Biochemist: The target is a hemerythrin-like domain-containing protein from Nitrospirota: MKTKRSSRPSFTEQDTLVTPTTPMLEQHFEEILEAVEEIHNLSAALRVIPLDDKNRDEYEGRLYAALTHLDHHVKPAIKEWDRVVDRMPED

The starting nanobody, numbered sequentially along its chain, is: EVQLVESGGGLVQPGGSLTLSCAASGFTISTYTMAWYRQAPGKKRELVAYILSDGFTDYMKSVKGRFTISRDNAKNSVYLQMNSLRAEDTAVYYCAAWTHSSPDEYWGQGTLVTVSS

Structure prediction before any mutation:
């Protein structure tokens, strides 16, 4: 989520989690972090709403989607990480 | 102002095909996850299929290989192609939309699909 309130000079161009990196690897990390946050928030919600709440089925569906979203990015992220490491200069 | 409007439901024989459409207004679907849920009488509502903004799709096991979700961002619409329909696919089908930046989920009114011989 982007807001103008957070926009001192943005870190968007240099906002990397690992070095060395690629744009593809950083995109996978961003998607992974998004999915993890969704899983966390949906799990927390499901723990407190009544078992007969009409919204449970909807939240359970979103939780499953978040799990499959995460799964979609984890293996490709590891593969891209390995590719980046394999291309590092040996000294 | 936000609306999702489903269409294309109807009566179809087992083994038949049907295409559902969902037209969105009041927002642009291009950055949203779009999904179809269904609810049969007396049963829980269940996620059927979804499509991420980057085009990734997944399906519930019972419809995998028979249903295909797609999006057309230019028409601000989402579709569900349903093939090899079975009686157990009879349900009201709902279009839904969400994005990671909002806790809100948008819903349509639903369209009825009846699979009956």
């Amino acid at each position: 989520m982007k807001t103008k309130r957070s926009s001192r000079p943005s870190f968007t161009e240099q906002d990397t989690l690992v070095t060395p990196t690629t744009p593809m690897l950083e995109q996978h990390f961003e998607e992974i972090l998004e999915a993890v946050e969704e899983i966390h928030n949906l799990s927390a919600a499901l723990r407190v709403i009544p078992l007969d709440d009409k919204n449970r089925d909807e939240y359970e569906g979103r939780l499953y989607a978040a799990l499959t979203h995460l799964d979609h990015h984890v293996k490709p992220a590891i593969k891209e990480w390995d590719r980046v490491v394999d291309r590092m200069p040996e000294d | 102002e936000v609306q999702l409007v489903e269409s294309g439901g109807g009566l179809v024989q087992p083994g038949g095909s049907l295409t559902l459409s969902c037209a969105a207004s009041g927002f642009t679907i291009s950055t949203y996850t779009m999904a179809w849920y269904r609810q049969a009488p007396g049963k829980k509502r269940e996620l059927v299929a979804y499509i991420l903004s980057d085009g990734f799709t997944d399906y519930m096991k019972s419809v995998k290989g028979r249903f295909t979700i797609s999006r057309d961002n230019a028409k601000n619409s989402v579709y569900l192609q349903m093939n090899s329909l079975r009686a157990e696919d009879t349900a009201v089908y709902y279009c839904a939309a969400w994005t990671h930046s909002s806790p809100d989920e948008y819903w349509g009114q639903g369209t009825l699909v009846t699979v009956s011989s």

Structural biologist: Every structure and binding outcome here comes from computation, with nothing measured.

Biochemist: Is there any binding benefit from D58->T, in the binder's CDR2 loop?

Structural biologist: The starting nanobody has no reliable pose on the target, so D58's partners are unknown. The substitution is a predicted liability. Threonine removes a charge and branches near the backbone, but no dependable contacts explain the loss.

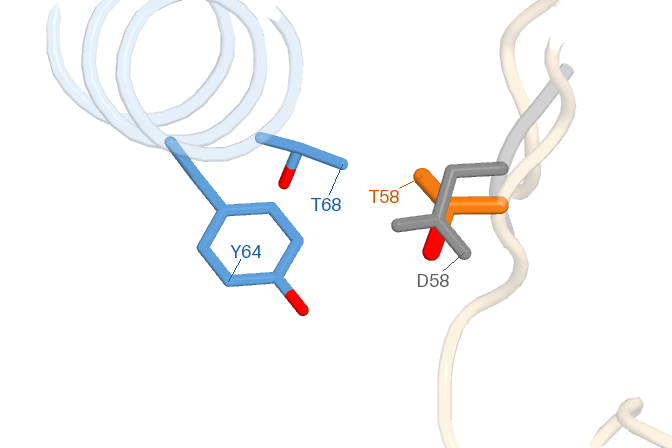
D58->T near target Y64 and T68, with the old side chain gray, the new one orange and target residues blue. The close-ups each come from a single predicted structure, whose polar contacts are dashed; the text follows the consensus of the predictions, so the two can differ.

Biochemist: Is the F56->P variant, also in CDR2, a poorer binder than the parent sequence?

Structural biologist: Yes, a poorer binder in the prediction. Proline removes an aromatic surface and constrains the backbone, and either could matter.

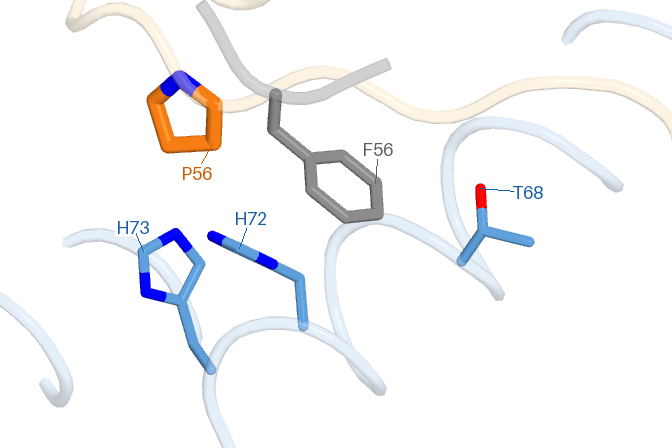
F56->P near target T68, H72 and H73.

Biochemist: In CDR3, does W98->Y/H100->R/E105->P gain or lose affinity?

Structural biologist: It loses predicted affinity. The loop gets a smaller aromatic, more positive charge and a stiffer backbone all at once, so the cause is unclear.

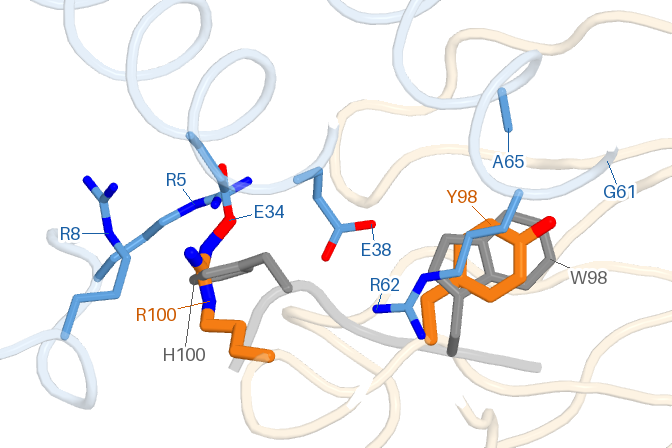
W98->Y/H100->R with target residues including E34, E38 and R62.

Biochemist: Is Y50->G/W98->I harmful or helpful?

Structural biologist: Harmful, the model suggests. CDR2 and CDR3 each give up a large ring, possibly leaving less surface to bury against the target.

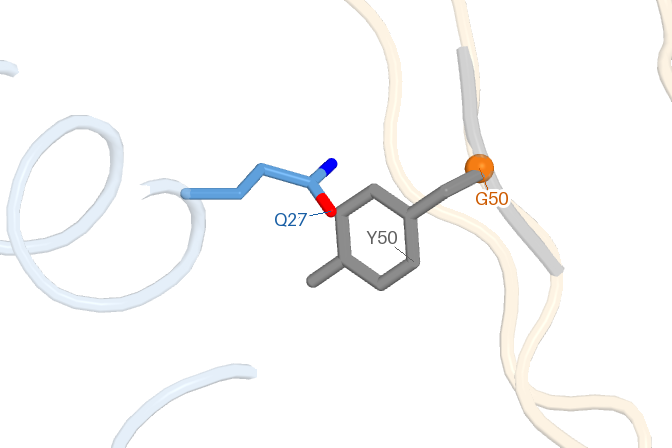
Y50->G near target Q27, with the old binder laid onto the new pose.

Biochemist: Any benefit from H100->Y alone?

Structural biologist: None; it's a predicted liability. Tyrosine puts a larger ring in CDR3, but without a settled pose I can't say why that hurts.

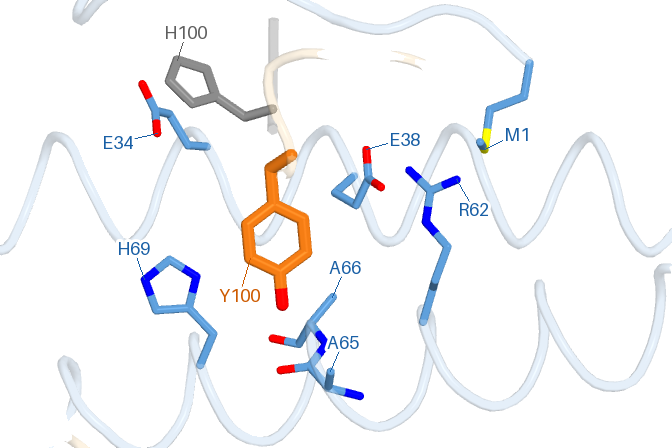
H100->Y with target residues including E34, E38 and H69.

Biochemist: Is Y50->N/W98->L/S101->D a poorer binder than the parent sequence?

Structural biologist: Yes, it is computed to be poorer. The lost aromatics or the extra negative charge in CDR3 could be responsible.

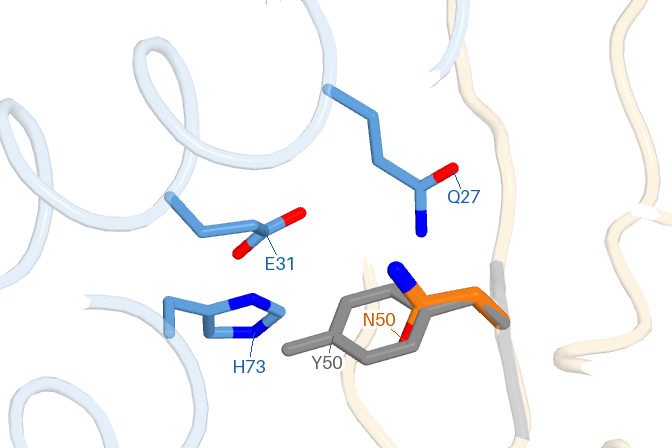
Y50->N near target Q27, E31 and H73, with the old binder overlaid on the new pose.

Biochemist: Does Y50->F/D58->H/H100->Y gain or lose affinity?

Structural biologist: It loses modelled affinity. H100->Y was already unfavorable alone, so the effect of removing CDR2's hydroxyl and carboxylate is uncertain.

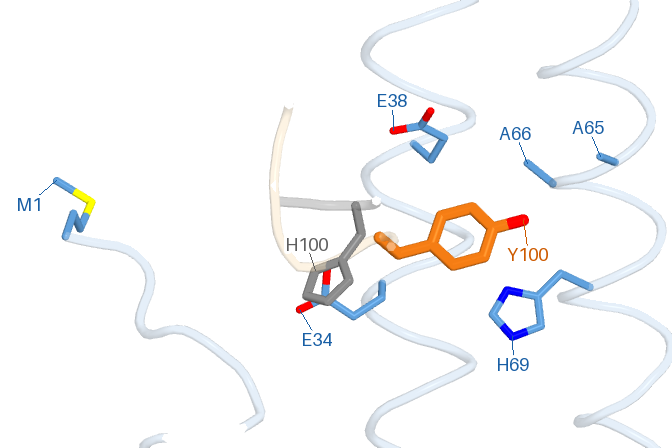
H100->Y with target residues including E34, E38 and A65.

Biochemist: Is Y50->H/F56->N/D58->L, all in CDR2, harmful or helpful?

Structural biologist: Harmful, by prediction. Two aromatic positions become more polar while an acidic one turns hydrophobic, which may spoil a packing surface.

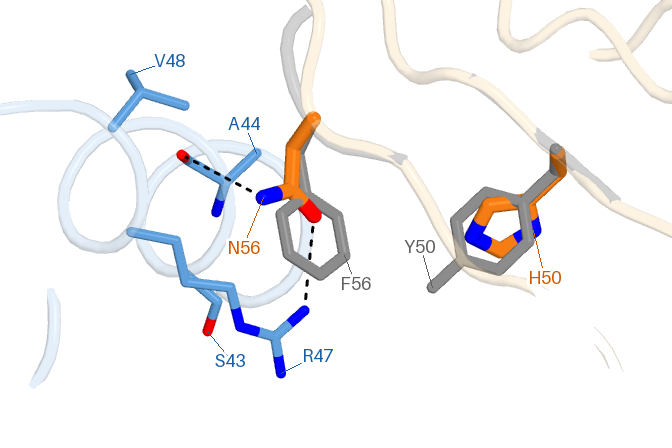
Y50->H/F56->N near target S43, A44, R47 and V48, with the old binder laid onto the new pose.

Biochemist: Does D58->N bring any benefit?

Structural biologist: No predicted benefit and no real harm, so the parent sequence stays. Asparagine keeps aspartate's shape without its charge. Since threonine fared worse, shape may matter more than charge here.

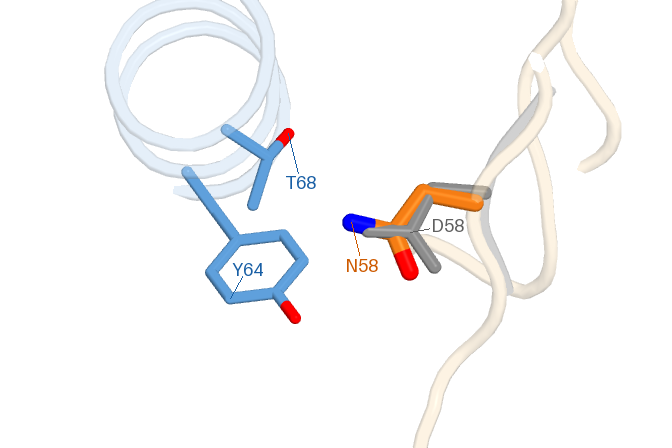
D58->N beside target Y64 and T68.

Biochemist: Is Y50->F/D54->T/F56->L a poorer binder?

Structural biologist: Yes, poorer in the model. CDR2 sheds a hydroxyl, a charge and a ring, so either hydrogen bonding or packing might suffer.

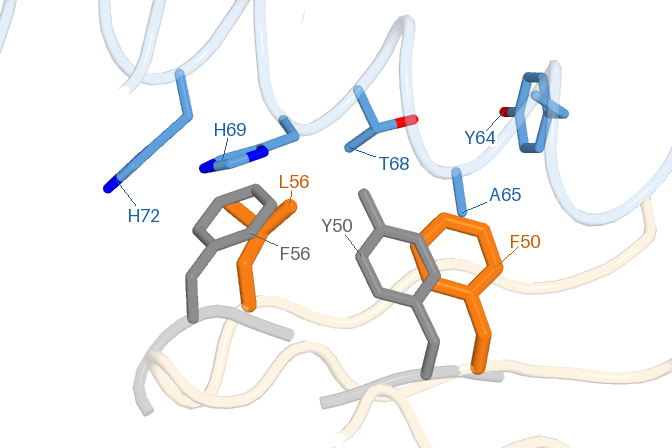
Y50->F/F56->L with target residues including A65, T68, H69 and H72.

Biochemist: Does W98->Y/S101->R gain or lose affinity?

Structural biologist: It is expected to lose affinity. Tyrosine may not substitute for tryptophan's broad ring, or the long, positive arginine may fit CDR3 poorly.

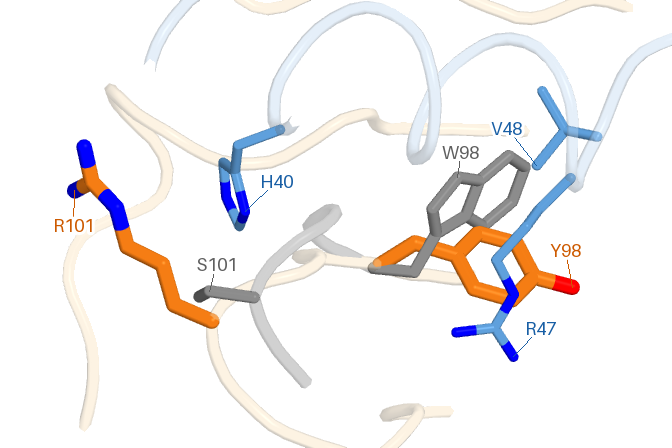
W98->Y/S101->R near target H40, R47 and V48, with the old binder overlaid on the new pose.

Biochemist: Is Y50->S harmful or helpful?

Structural biologist: Harmful, as modelled. This step isolates position 50 and suggests that a hydroxyl is insufficient without the ring's bulk and reach.

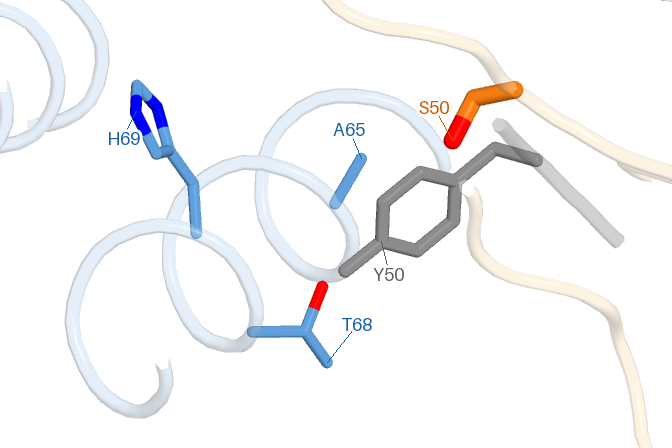
Y50->S near target A65, T68 and H69.

Biochemist: Any benefit from L52->Y/W98->G/E105->Q?

Structural biologist: None; it's a computed liability, and the pose remains uncertain. Glycine in place of tryptophan could loosen CDR3, masking whatever the other substitutions do.

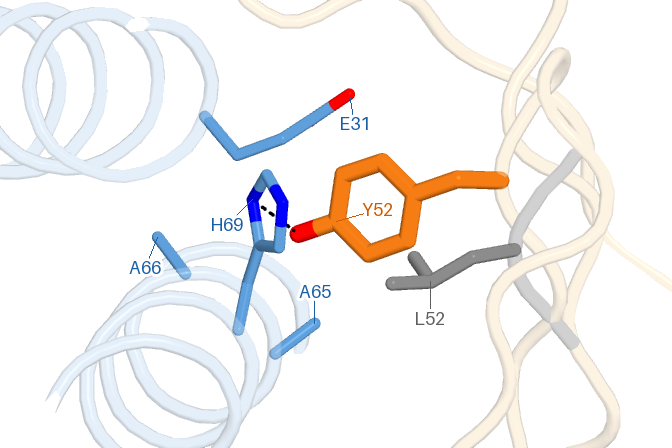
L52->Y near target E31, A65, A66 and H69.

Biochemist: Is the E105->A variant a poorer binder than the parent sequence?

Structural biologist: E105, in CDR3, has no assignable partners beforehand. The variant is predicted to be a far better binder and becomes the parent sequence.

A reliable pose now appears, with A105 resting against target E58 and hydrogen-bonding to it through the binder's backbone. Glutamate probably repelled that acidic residue. Proline and glutamine also removed the charge, but both came with other substitutions, including loss of W98.

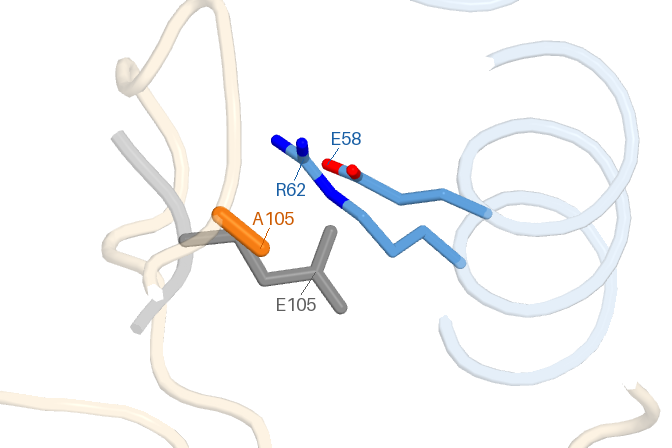
E105->A beside target E58 and R62.

Biochemist: Does L52->Y/H100->Y/A105->T gain or lose affinity?

Structural biologist: In the parent sequence, L52 touches target H69, H100 touches target E34, and A105 meets target E58. The variant gains predicted affinity, and all three substitutions carry forward.

Y52 lies against target A65 and H69 and hydrogen-bonds to the backbone of A65 and A66. Y100 spreads across target E34, E37 and E38, while T105 hydrogen-bonds to target E58 and R62. Binder D54 also gains contact with target E31 and H69, hydrogen-bonding to the latter. In exchange, binder Y37 and L47 lose their packing against target G61 and A65, respectively, and Y50 loses its bond to the A65 backbone.

The tyrosines plausibly cover more of the helical surface, but no substitution can be credited alone. H100->Y hurt the starting design, so its value may depend on context.

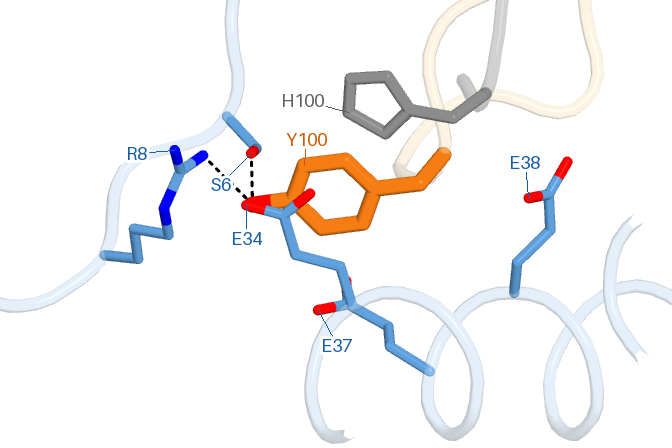
H100->Y with target residues including E34, E37 and E38.

Biochemist: Is P103->V/T105->A, in CDR3, harmful or helpful?

Structural biologist: P103's backbone hydrogen-bonds to target R62, and T105 bonds to target E58 and R62. The pair is predicted to be helpful, making a new parent sequence.

V103 keeps the backbone bond and nestles against target N41, L42 and Y59, while binder Y52 gains contact with target E38. A105 only grazes E58 and R62, and binder T99 loses a backbone bond to R62. Valine's hydrophobic packing may outweigh the lost hydrogen bonds, though this step doesn't isolate it.

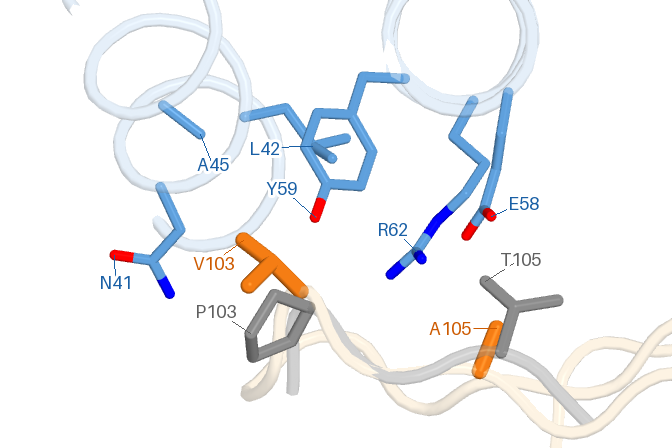
P103->V/T105->A with target residues including N41, L42, E58, Y59 and R62.

Biochemist: Any benefit from F56->L/D58->G/D104->T?

Structural biologist: F56 lies against target T68, H69 and H72, whereas D58 just brushes target T68 and D104 brushes target R62. The combination is a predicted liability and is dropped.

L56 keeps H69 and H72 but loses T68, G58 makes no lasting contact, and T104 still only skims R62. Binder Y52 and D54 also lose packing against target E38 and H69, respectively. Leucine probably covers this patch less fully than phenylalanine, and glycine may loosen CDR2.

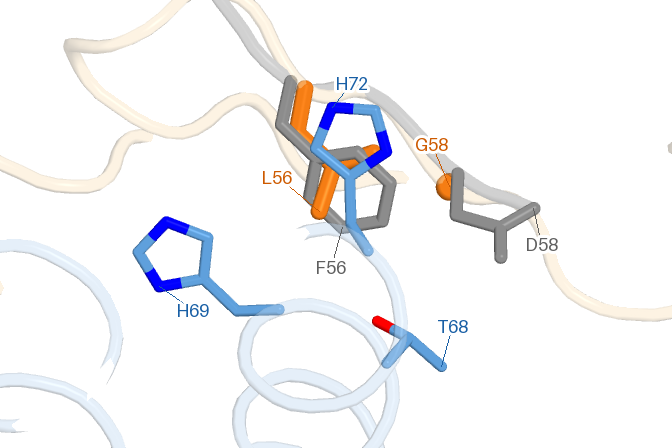
F56->L/D58->G near target T68, H69 and H72.

Biochemist: Is D104->Y a poorer binder than the parent sequence?

Structural biologist: D104 hardly reaches target R62. The variant is modelled as an equivalent binder, and aspartate stays. Tyrosine makes the same glancing contact, so its ring apparently finds little to engage.

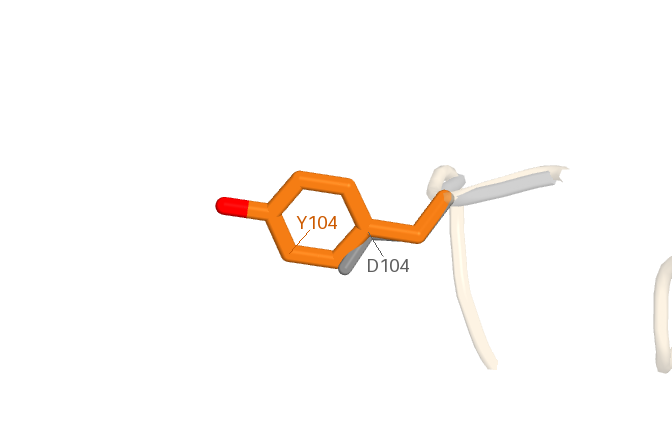
D104->Y, with no target residue close enough to be drawn.

Biochemist: Does Y50->A/W98->E gain or lose affinity?

Structural biologist: Y50 sits against target A65 and hydrogen-bonds to T68, while W98 leans on target R62 and hydrogen-bonds to E38. The variant loses a great deal of predicted affinity and is dropped.

No reliable pose remains. Both rings are gone, and the new glutamate may repel target E38, though their separate costs are unknown.

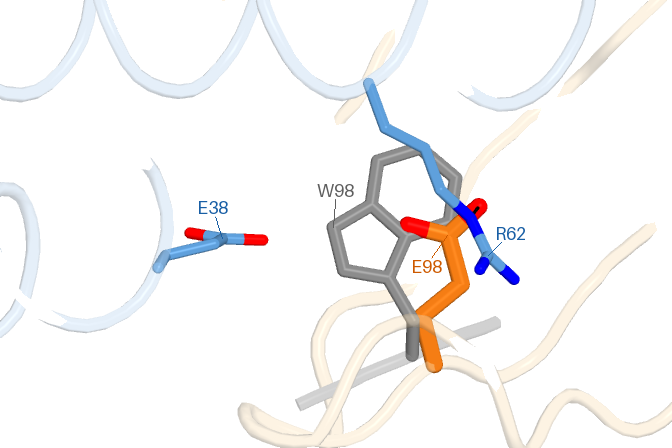
W98->E near target E38 and R62.

Biochemist: Which design is best overall?

Structural biologist: The one carrying L52->Y/H100->Y/P103->V/E105->A, which has a confidently modelled interface and is predicted to bind far better than the start: EVQLVESGGGLVQPGGSLTLSCAASGFTISTYTMAWYRQAPGKKRELVAYIYSDGFTDYMKSVKGRFTISRDNAKNSVYLQMNSLRAEDTAVYYCAAWTYSSVDAYWGQGTLVTVSS

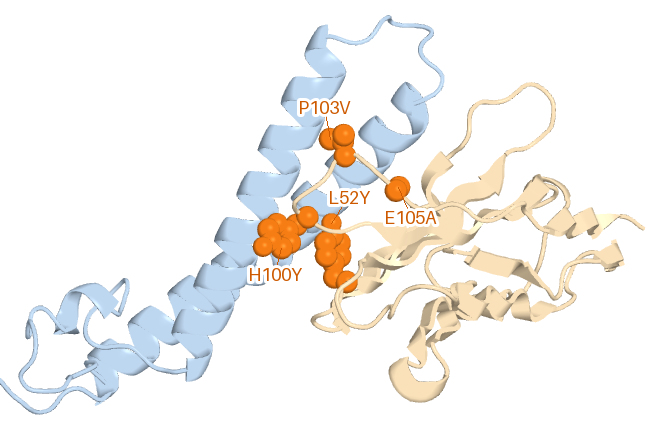
The final complex, with the target pale blue, the binder pale orange and side chains that differ from the start as orange spheres.

Biochemist: What does this target want from a binder?

Structural biologist: The predictions favor aromatics laid across its helices. In CDR2, Y50, Y52 and F56 cover target A65, T68, H69 and H72, with D54 hydrogen-bonding to target H69 and H73. In CDR3, W98 and Y100 meet target E34, E37, E38 and R62. They also favor a compact hydrophobic residue at 103, against target L42 and Y59, and a small uncharged one at 105.

The framework participates too, although no step tests it. Binder Y37 and W107 engage target E58, and R45 forms a salt bridge with target D57.

Binder position 104 appears to tolerate tyrosine, and 58 asparagine. The predictions argue against an acid at 105, shrinking Y50, or proline at 56, and every combination that replaces W98 or F56 fares worse.